# Fitting a minibinder to a GreA/GreB N-terminal domain-containing protein

A lone tyrosine stands out in this binding site, on a helix that leads through a loop to a second, heavily charged helix. The target is a transcription elongation factor GreA/GreB N-terminal domain-containing protein from Acidobacteriota, and the binder is a 74-residue helical minibinder. All structures and binding outcomes here are computed, not measured.

Target sequence: MATHDKSRGMKSAYELALERLDAQGIERPHEERFSEETKRALAEARKLTESKLAELEILHRDRMQRLEDPAKRDEQDEFYRLEKERIVREGDAAVARLRDGG

Starting binder: SSRAERVEEARQKIVKAQLTKQLDEVEAELKKEPGAELKLKYVKMIRELVDEVDLSADQLNELKDFLEAIASAD

Computed backbone of the complex, before any changes:
């Protein structure tokens, strides 16, 4: 259903991809798509994980700007690396569960 | 800029890096397969979008899903 053009620059990336394939004369992929409910759940789960990672990144950079002791800097780097890996692993597991239907 | 804007900018960079890594991995696997020419065209098109369009984190995540579907398709 058509809406106002006020959000013209807000095409979905899927629409952009299909338009580009059409323009290049490349056949569209045969798609096996999740339901709209599943797609929304996936988007929300990923946004949560990504927000956690973004906040971790900001906190890490702020701390590193204030730390002078090389040993303390090394400890902060290792904590960041481990925490980043944990957040990614948990996010991937959450996404995998949603793709399997819960 | 506000904290929310900084978080969103950091999120976009994170997702873009994730998608770039995924593109590299999928491309490497596809190059080992005979008959993967069409899938490689899809990978190239996604790279072009990422390089040419200023995509939000949500849009980049949509491309990650699209790429996953392409990589797993028969």
């Amino acid at each position: 259903m058509a809406t106002h053009d006020k959000s013209r620059g807000m095409k979905s990336a899927y629409e952009l991809a299909l338009e580009r394939l059409d323009a290049q004369g490349i056949e569209r992929p045969h798609e096996e798509r999740f339901s709209e409910e599943t797609k929304r759940a996936l988007a929300e789960a990923r946004k949560l994980t990504e927000s956690k990672l973004a906040e971790l990144e900001i906190l890490h950079r702020d701390r590193m700007q204030r730390l002078e002791d090389p040993a303390k800097r090394d400890e902060q780097d290792e904590f960041y690396r481990l925490e980043k890996e944990r957040i990614v692993r948990e996010g991937d597991a959450a996404v995998a569960r949603l793709r399997d239907g819960g | 800029s506000s904290r929310a804007e900084r978080v969103e900018e950091a999120r976009q960079k994170i997702v873009k890096a994730q998608l770039t890594k995924q593109l590299d991995e999928v491309e490497a696997e596809l190059k080992k397969e005979p008959g993967a020419e069409l899938k490689l065209k899809y990978v190239k098109m996604i790279r072009e979008l990422v390089d040419e369009v200023d995509l939000s984190a949500d849009q980049l995540n949509e491309l990650k899903d699209f790429l996953e579907a392409i990589a797993s398709a028969d």

The binder's helix 1 lies along the target's charged helix, around E50. Helix 2 covers target L16 to P29, while helix 3 reaches both target Y14 and R46. Each trial alters the incumbent, the best design so far.

## Trial 1: Y42F/M45V

Is a colleague justified in expecting Y42F/M45V to bind more poorly than the starting design?

Result: No, predicted binding is comparable, and the incumbent stays. On helix 2, phenylalanine gives up tyrosine's hydrogen bond to the target's E27 backbone but still covers target L21, I26 and P29. Valine keeps methionine's partners, target A17, R20 and L21. Preserved packing may explain the tie.

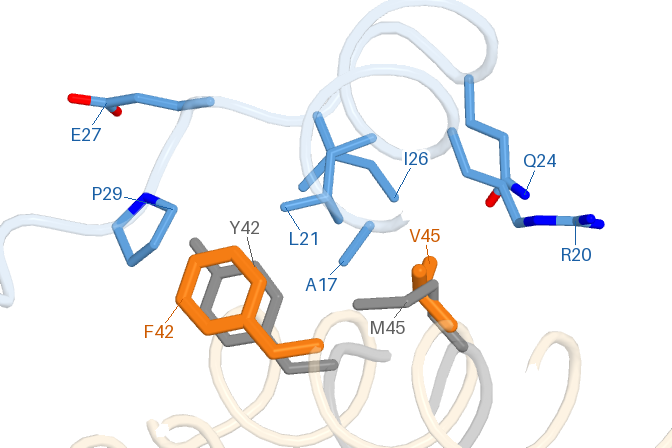
Y42F/M45V near target A17, L21, E27 and P29, with old side chains gray, new ones orange and target residues blue. Each close-up shows one of several predicted models, with close polar atoms joined by dashes; a bond that most other predictions lack is treated as absent in the text.

## Trial 2: K41M/V53Y/L63F

Would K41M/V53Y/L63F outcompete the incumbent for the target?

Result: Plausibly not; they are modelled as evenly matched, so the changes are dropped. Binder positions 41 and 63 still rest against target I26 and A13 respectively, and loop position 53 still only grazes target R20. The aromatic rings find no new partners.

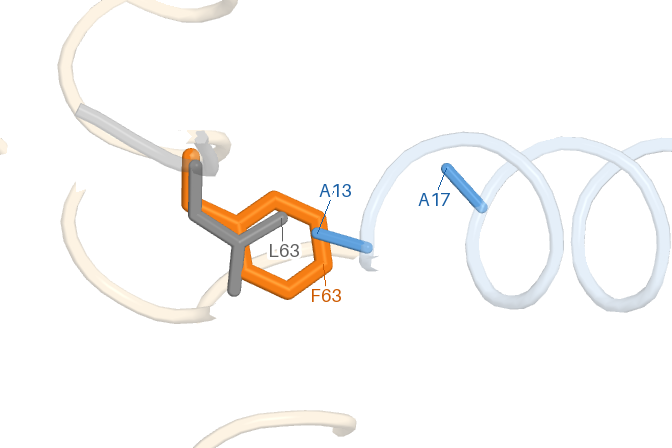
L63F beside target A13 and A17.

## Trial 3: A10E/V53Q/F66L

True or false: A10E/V53Q/F66L weakens predicted binding?

Result: False, predicted binding strengthens, and all three changes carry forward. On helix 1, glutamate extends alanine's contact with target A54 to E57 and I58. It also forms a salt bridge with target R61, which may outweigh repulsion from E57. Binder Q53 stays peripheral, while the smaller L66 keeps target Y14 and releases A17 and P29. This trial alone cannot divide the credit.

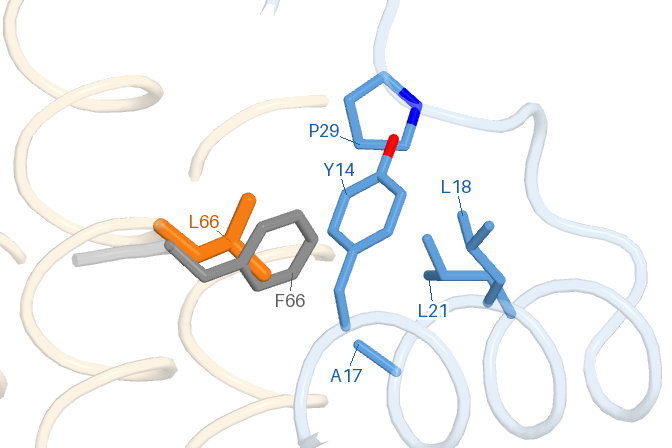
F66L among target Y14, A17, L21 and P29.

## Trial 4: V7I/Q22D/A69L

Might V7I/Q22D/A69L be expected to bind more poorly?

Result: No; it is expected to bind better and becomes the incumbent. On helix 3, leucine settles against target E31, which alanine hardly reaches. On helix 1, I7 keeps target E55 but loses I58, and position 22 has no lasting contact either way. Leucine's reach is a possible contributor.

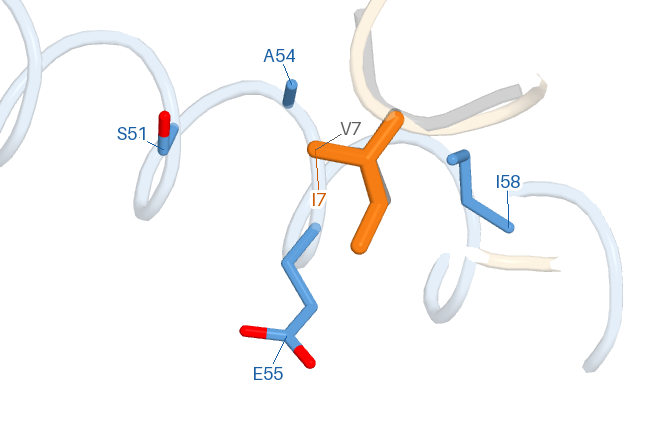
V7I near target S51, E55 and I58.

## Trial 5: V15L

How would you characterise the outcome of V15L?

Result: Greatly impaired binding is predicted, so valine stays. Either helix 1 side chain touches target E50, but with leucine, hydrogen bonds vanish between binder N61 and target E50 and between binder E62 and the target's Y14 backbone. The extra bulk may unseat helix 3.

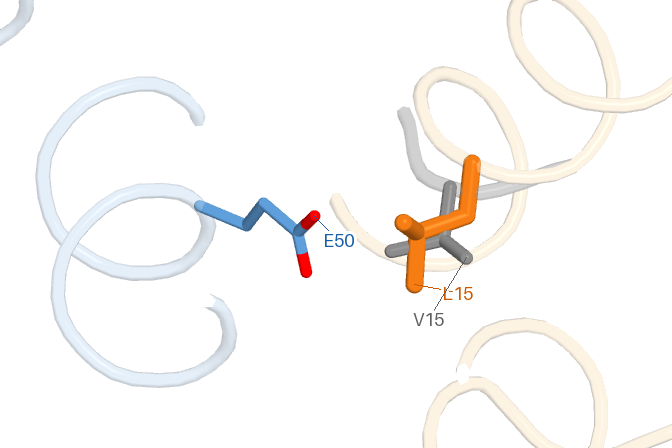
V15L beside target E50.

## Trial 6: E10A/Q53R/L69A

What consequence does E10A/Q53R/L69A have for binding?

Result: Computed binding becomes weaker, and the incumbent stands. The alanines remove the salt bridge to target R61 and the contacts with target E57 and E31. The loop arginine now leans on target L16, apparently too little compensation.

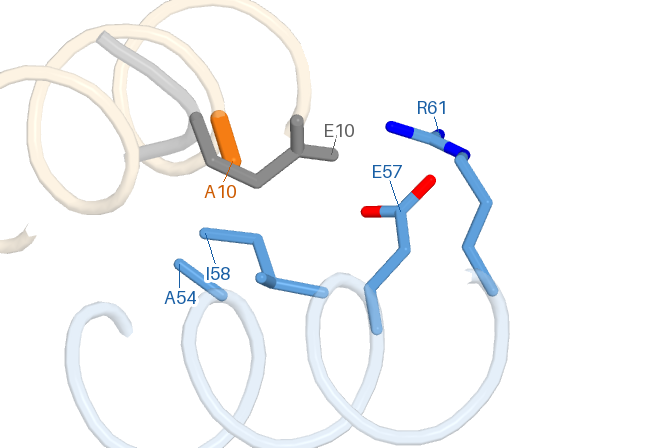
E10A facing target A54, E57, I58 and R61.

## Trial 7: E10A/A28K/E48Q

A colleague predicts poorer binding for E10A/A28K/E48Q. Do you agree?

Result: The prediction supports your colleague, and the variant is discarded. The bridge to target R61 goes again. On helix 2, glutamine replaces glutamate's salt bridge to target R20 with a hydrogen bond. Binder position 28 stays off the interface, and binder L69 slips from target E31. Lost charge pairing is a plausible cause.

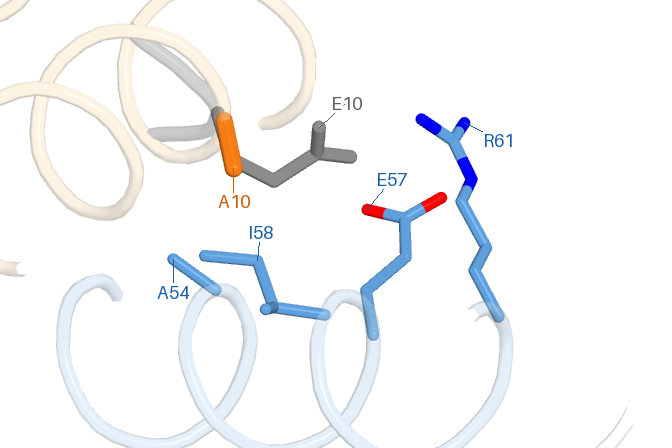
E10A with target A54, E57, I58 and R61.

## Trial 8: L49M

Would L49M beat the incumbent in competition for the target?

Result: Yes, it is predicted to, and methionine is kept. This helix 2 residue retains target L16 and A17 and adds R20, perhaps because an unbranched, flexible chain fits along arginine's hydrocarbon stem. Binder L69 also gains target P29 and H30, although binder E48 loses its hydrogen bond to target Q24.

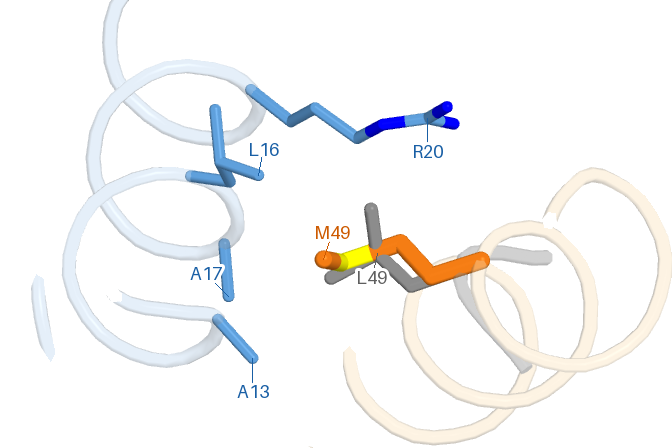
L49M near target L16, A17 and R20.

## Trial 9: E10A/E48Q/L69Y

True or false: E10A/E48Q/L69Y makes a weaker binder in the model?

Result: True, modelled binding weakens, and nothing carries forward. Tyrosine hydrogen-bonds to the target's H30 backbone and reaches E32, but abandons leucine's contacts with target P29 and E31. Binder position 48 remains marginal. Every variant carrying E10A has lost the bridge to target R61 and fared worse, which implicates that change without isolating it.

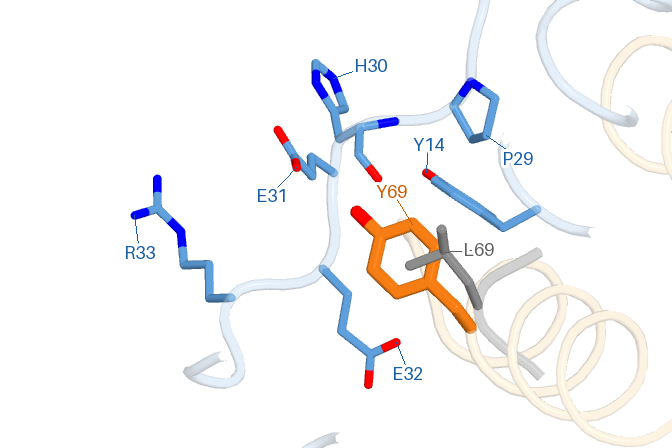
L69Y alongside target P29, H30, E31 and E32.

## Trial 10: M49I/E52L/E62Q

Should we expect poorer binding from M49I/E52L/E62Q?

Result: No; similar binding is predicted, and the incumbent remains. Isoleucine keeps only target A17, leucine forfeits the salt bridge to target R20, and glutamine lets go of target Y14 while holding the A13 backbone. The contacts do not explain why these losses are tolerated.

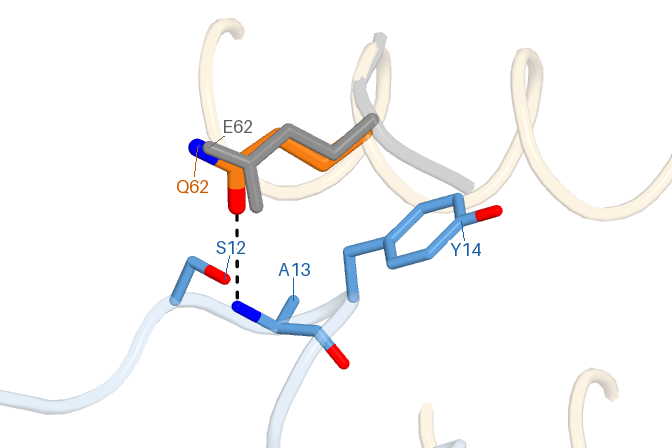
E62Q beside target S12, A13 and Y14.

## Trial 11: L38A/I70Q

How would you describe the effect of L38A/I70Q?

Result: Improved binding is predicted, and both changes are adopted. On helix 2, alanine drops leucine's contact with target E27, and binder Y42 loses its bond to that backbone. Position 70 has no stable target contact before or after, yet its helix 3 neighbours shift: L66 gains target P29, and L69 trades target H30 for Y14. The benefit may come indirectly, through this repacking.

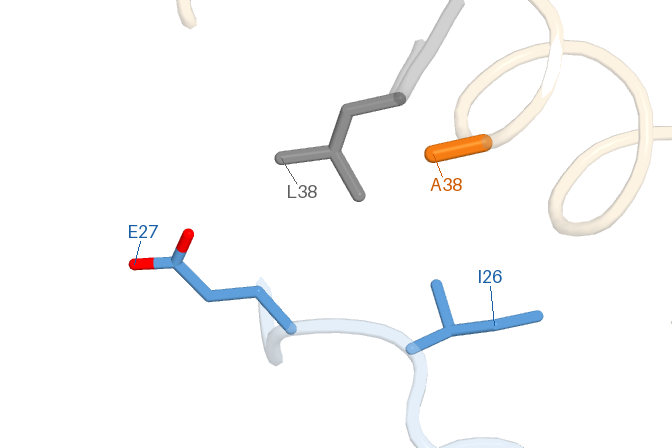
L38A next to target I26 and E27.

## Trial 12: R11K

What does R11K do to binding?

Result: Predicted binding becomes far weaker, so arginine stays. From helix 1, arginine lies against target K47 and pairs with target E50. Lysine has the same charge but moves to target S51 and A54. Salt bridges from binder R3 to target E55 and from binder D58 to target K47 also disappear. Arginine's longer reach and broad, hydrogen-bonding tip probably matter.

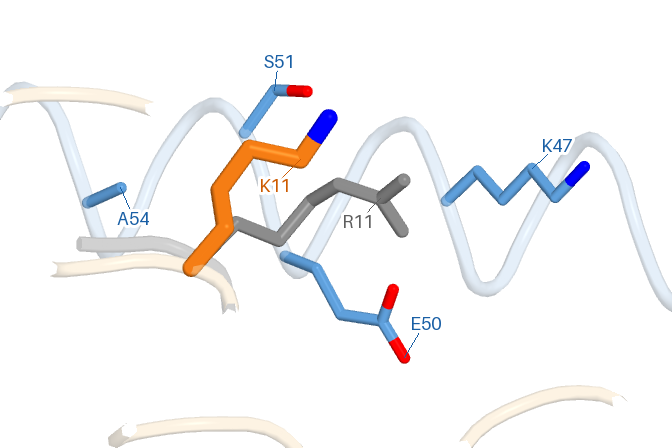
R11K among target K47, E50, S51 and A54.

## Trial 13: R6Q/Q18R/M49L

Is R6Q/Q18R/M49L predicted to bind more poorly, as a colleague suspects?

Result: Yes, poorer binding is predicted, and the incumbent holds. On helix 1, Q6 loses arginine's salt bridge to target D62 and most of its contact with I58, while binder R18 merely brushes the target. M49L reverses an earlier gain and loses target L16. Both R6Q and M49L may contribute.

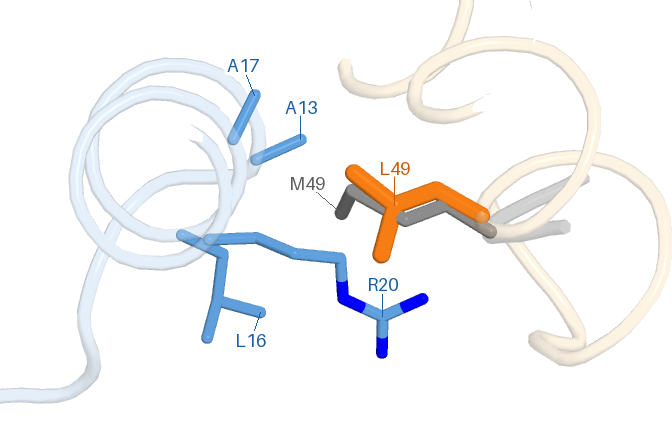
M49L near target L16, A17 and R20.

## Trial 14: R11V/Y42W/D58P

Would R11V/Y42W/D58P outcompete the incumbent?

Result: No, it is predicted to lose by a wide margin and is set aside. Valine cannot form the salt bridge to target E50, and proline in helix 3 removes the one to target K47. Tryptophan adds target R28 to tyrosine's contacts. Given R11K, losing the binder's arginine is a likely cause, though the other changes may share the blame.

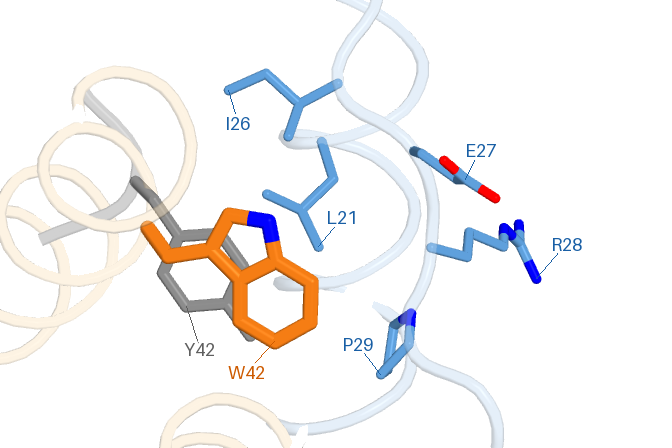
Y42W against target L21, I26, R28 and P29.

## Trial 15: L63W

Might L63W be expected to bind less well?

Result: Yes, poorer binding is expected, and leucine is retained. This helix 3 position exchanges contact with target A13 for A17. Phenylalanine, tolerated alongside other changes in trial 2, stays on A13, so tryptophan may exceed the available room.

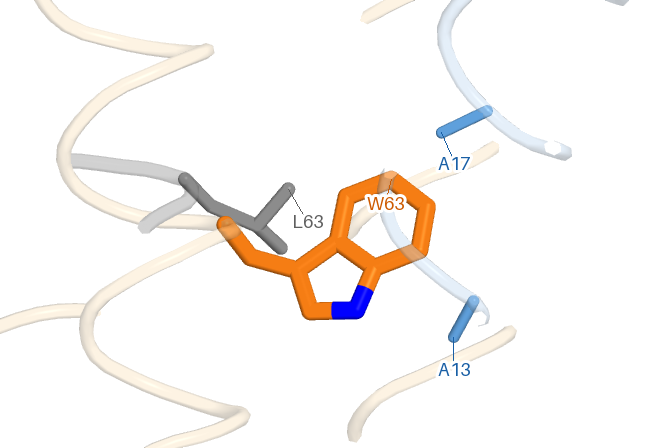
L63W beside target A13 and A17.

## Trial 16: L66F

How would you sum up the outcome of L66F?

Result: Computed binding is impaired, so leucine stays. Phenylalanine adds target A17 and L21 to Y14 and P29, but binder E62 no longer nestles against target Y14. The ring may crowd that tyrosine's surroundings despite touching more residues. This reversal suggests that F66L contributes to the gain in trial 3.

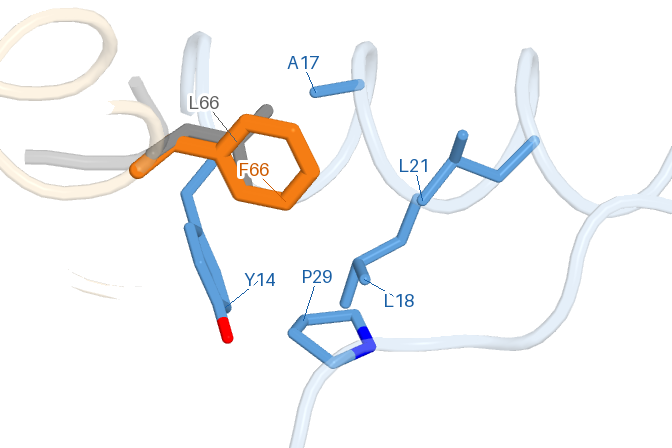
L66F among target Y14, A17, L21 and P29.

## Trial 17: R3H

What follows for binding from R3H?

Result: Predicted binding is essentially unchanged, and the incumbent keeps arginine. Near the start of helix 1, a hydrogen bond to target E55 replaces the salt bridge, so a polar partner seems sufficient.

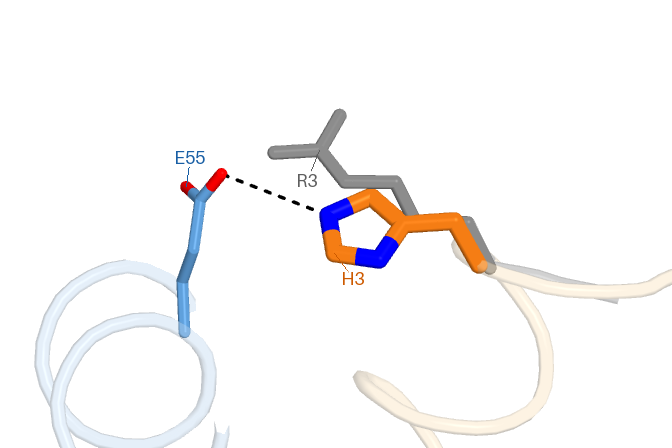
R3H beside target E55.

## Trial 18: N61K

A colleague expects N61K to bind more poorly than the incumbent. What is your opinion?

Result: The prediction agrees, by a large margin, and asparagine stays. From helix 3, asparagine rests against target R46 and hydrogen-bonds to target E50. Lysine makes a salt bridge with E50 but loses R46. A long cation may sit badly near target R46 and K47, especially with binder R11 already serving E50.

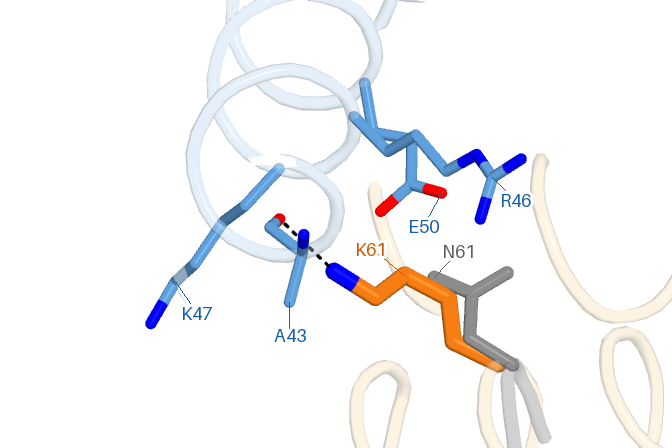
N61K near target R46, K47 and E50.

## What this target wants from a binder

The best design, from trial 11, carries V7I/A10E/Q22D/L38A/L49M/V53Q/F66L/A69L/I70Q. It is predicted to bind far better than the start, with a confidently modelled interface.

Final binder: SSRAERIEEERQKIVKAQLTKDLDEVEAELKKEPGAEAKLKYVKMIREMVDEQDLSADQLNELKDLLELQASAD

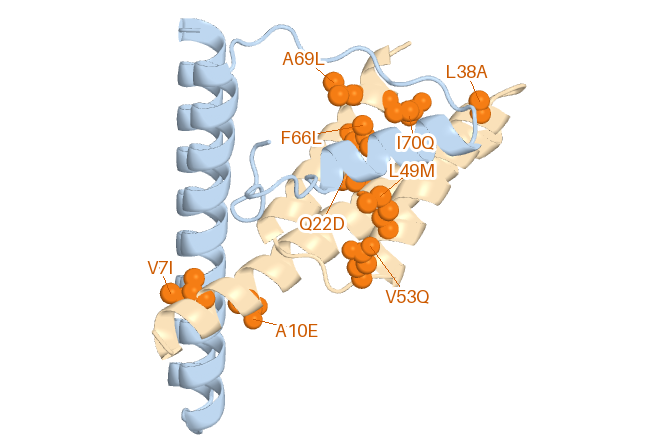
The final complex, with the target pale blue, the binder pale orange and side chains that differ from the start as orange spheres.

Around target E50, the predictions favor a precise arrangement of binder residues: arginine at 11, compact valine at 15 and neutral asparagine at 61. Further along that helix they appear to favor complementary charges, binder E10 for target R61 and binder R6 for target D62, though this evidence comes from combined changes.

On the target's tyrosine-bearing helix and adjoining loop, the predictions favor medium-sized hydrophobic side chains: methionine over leucine at binder position 49, and leucine at 63, 66 and, less certainly, 69. Binder positions 42 and 45 supply further packing and tolerate Y42F/M45V, while position 3 accepts histidine.

The predictions argue against tryptophan at 63, phenylalanine at 66 and, above all, disturbing the residues around target E50, where even conservative changes carry a large predicted cost.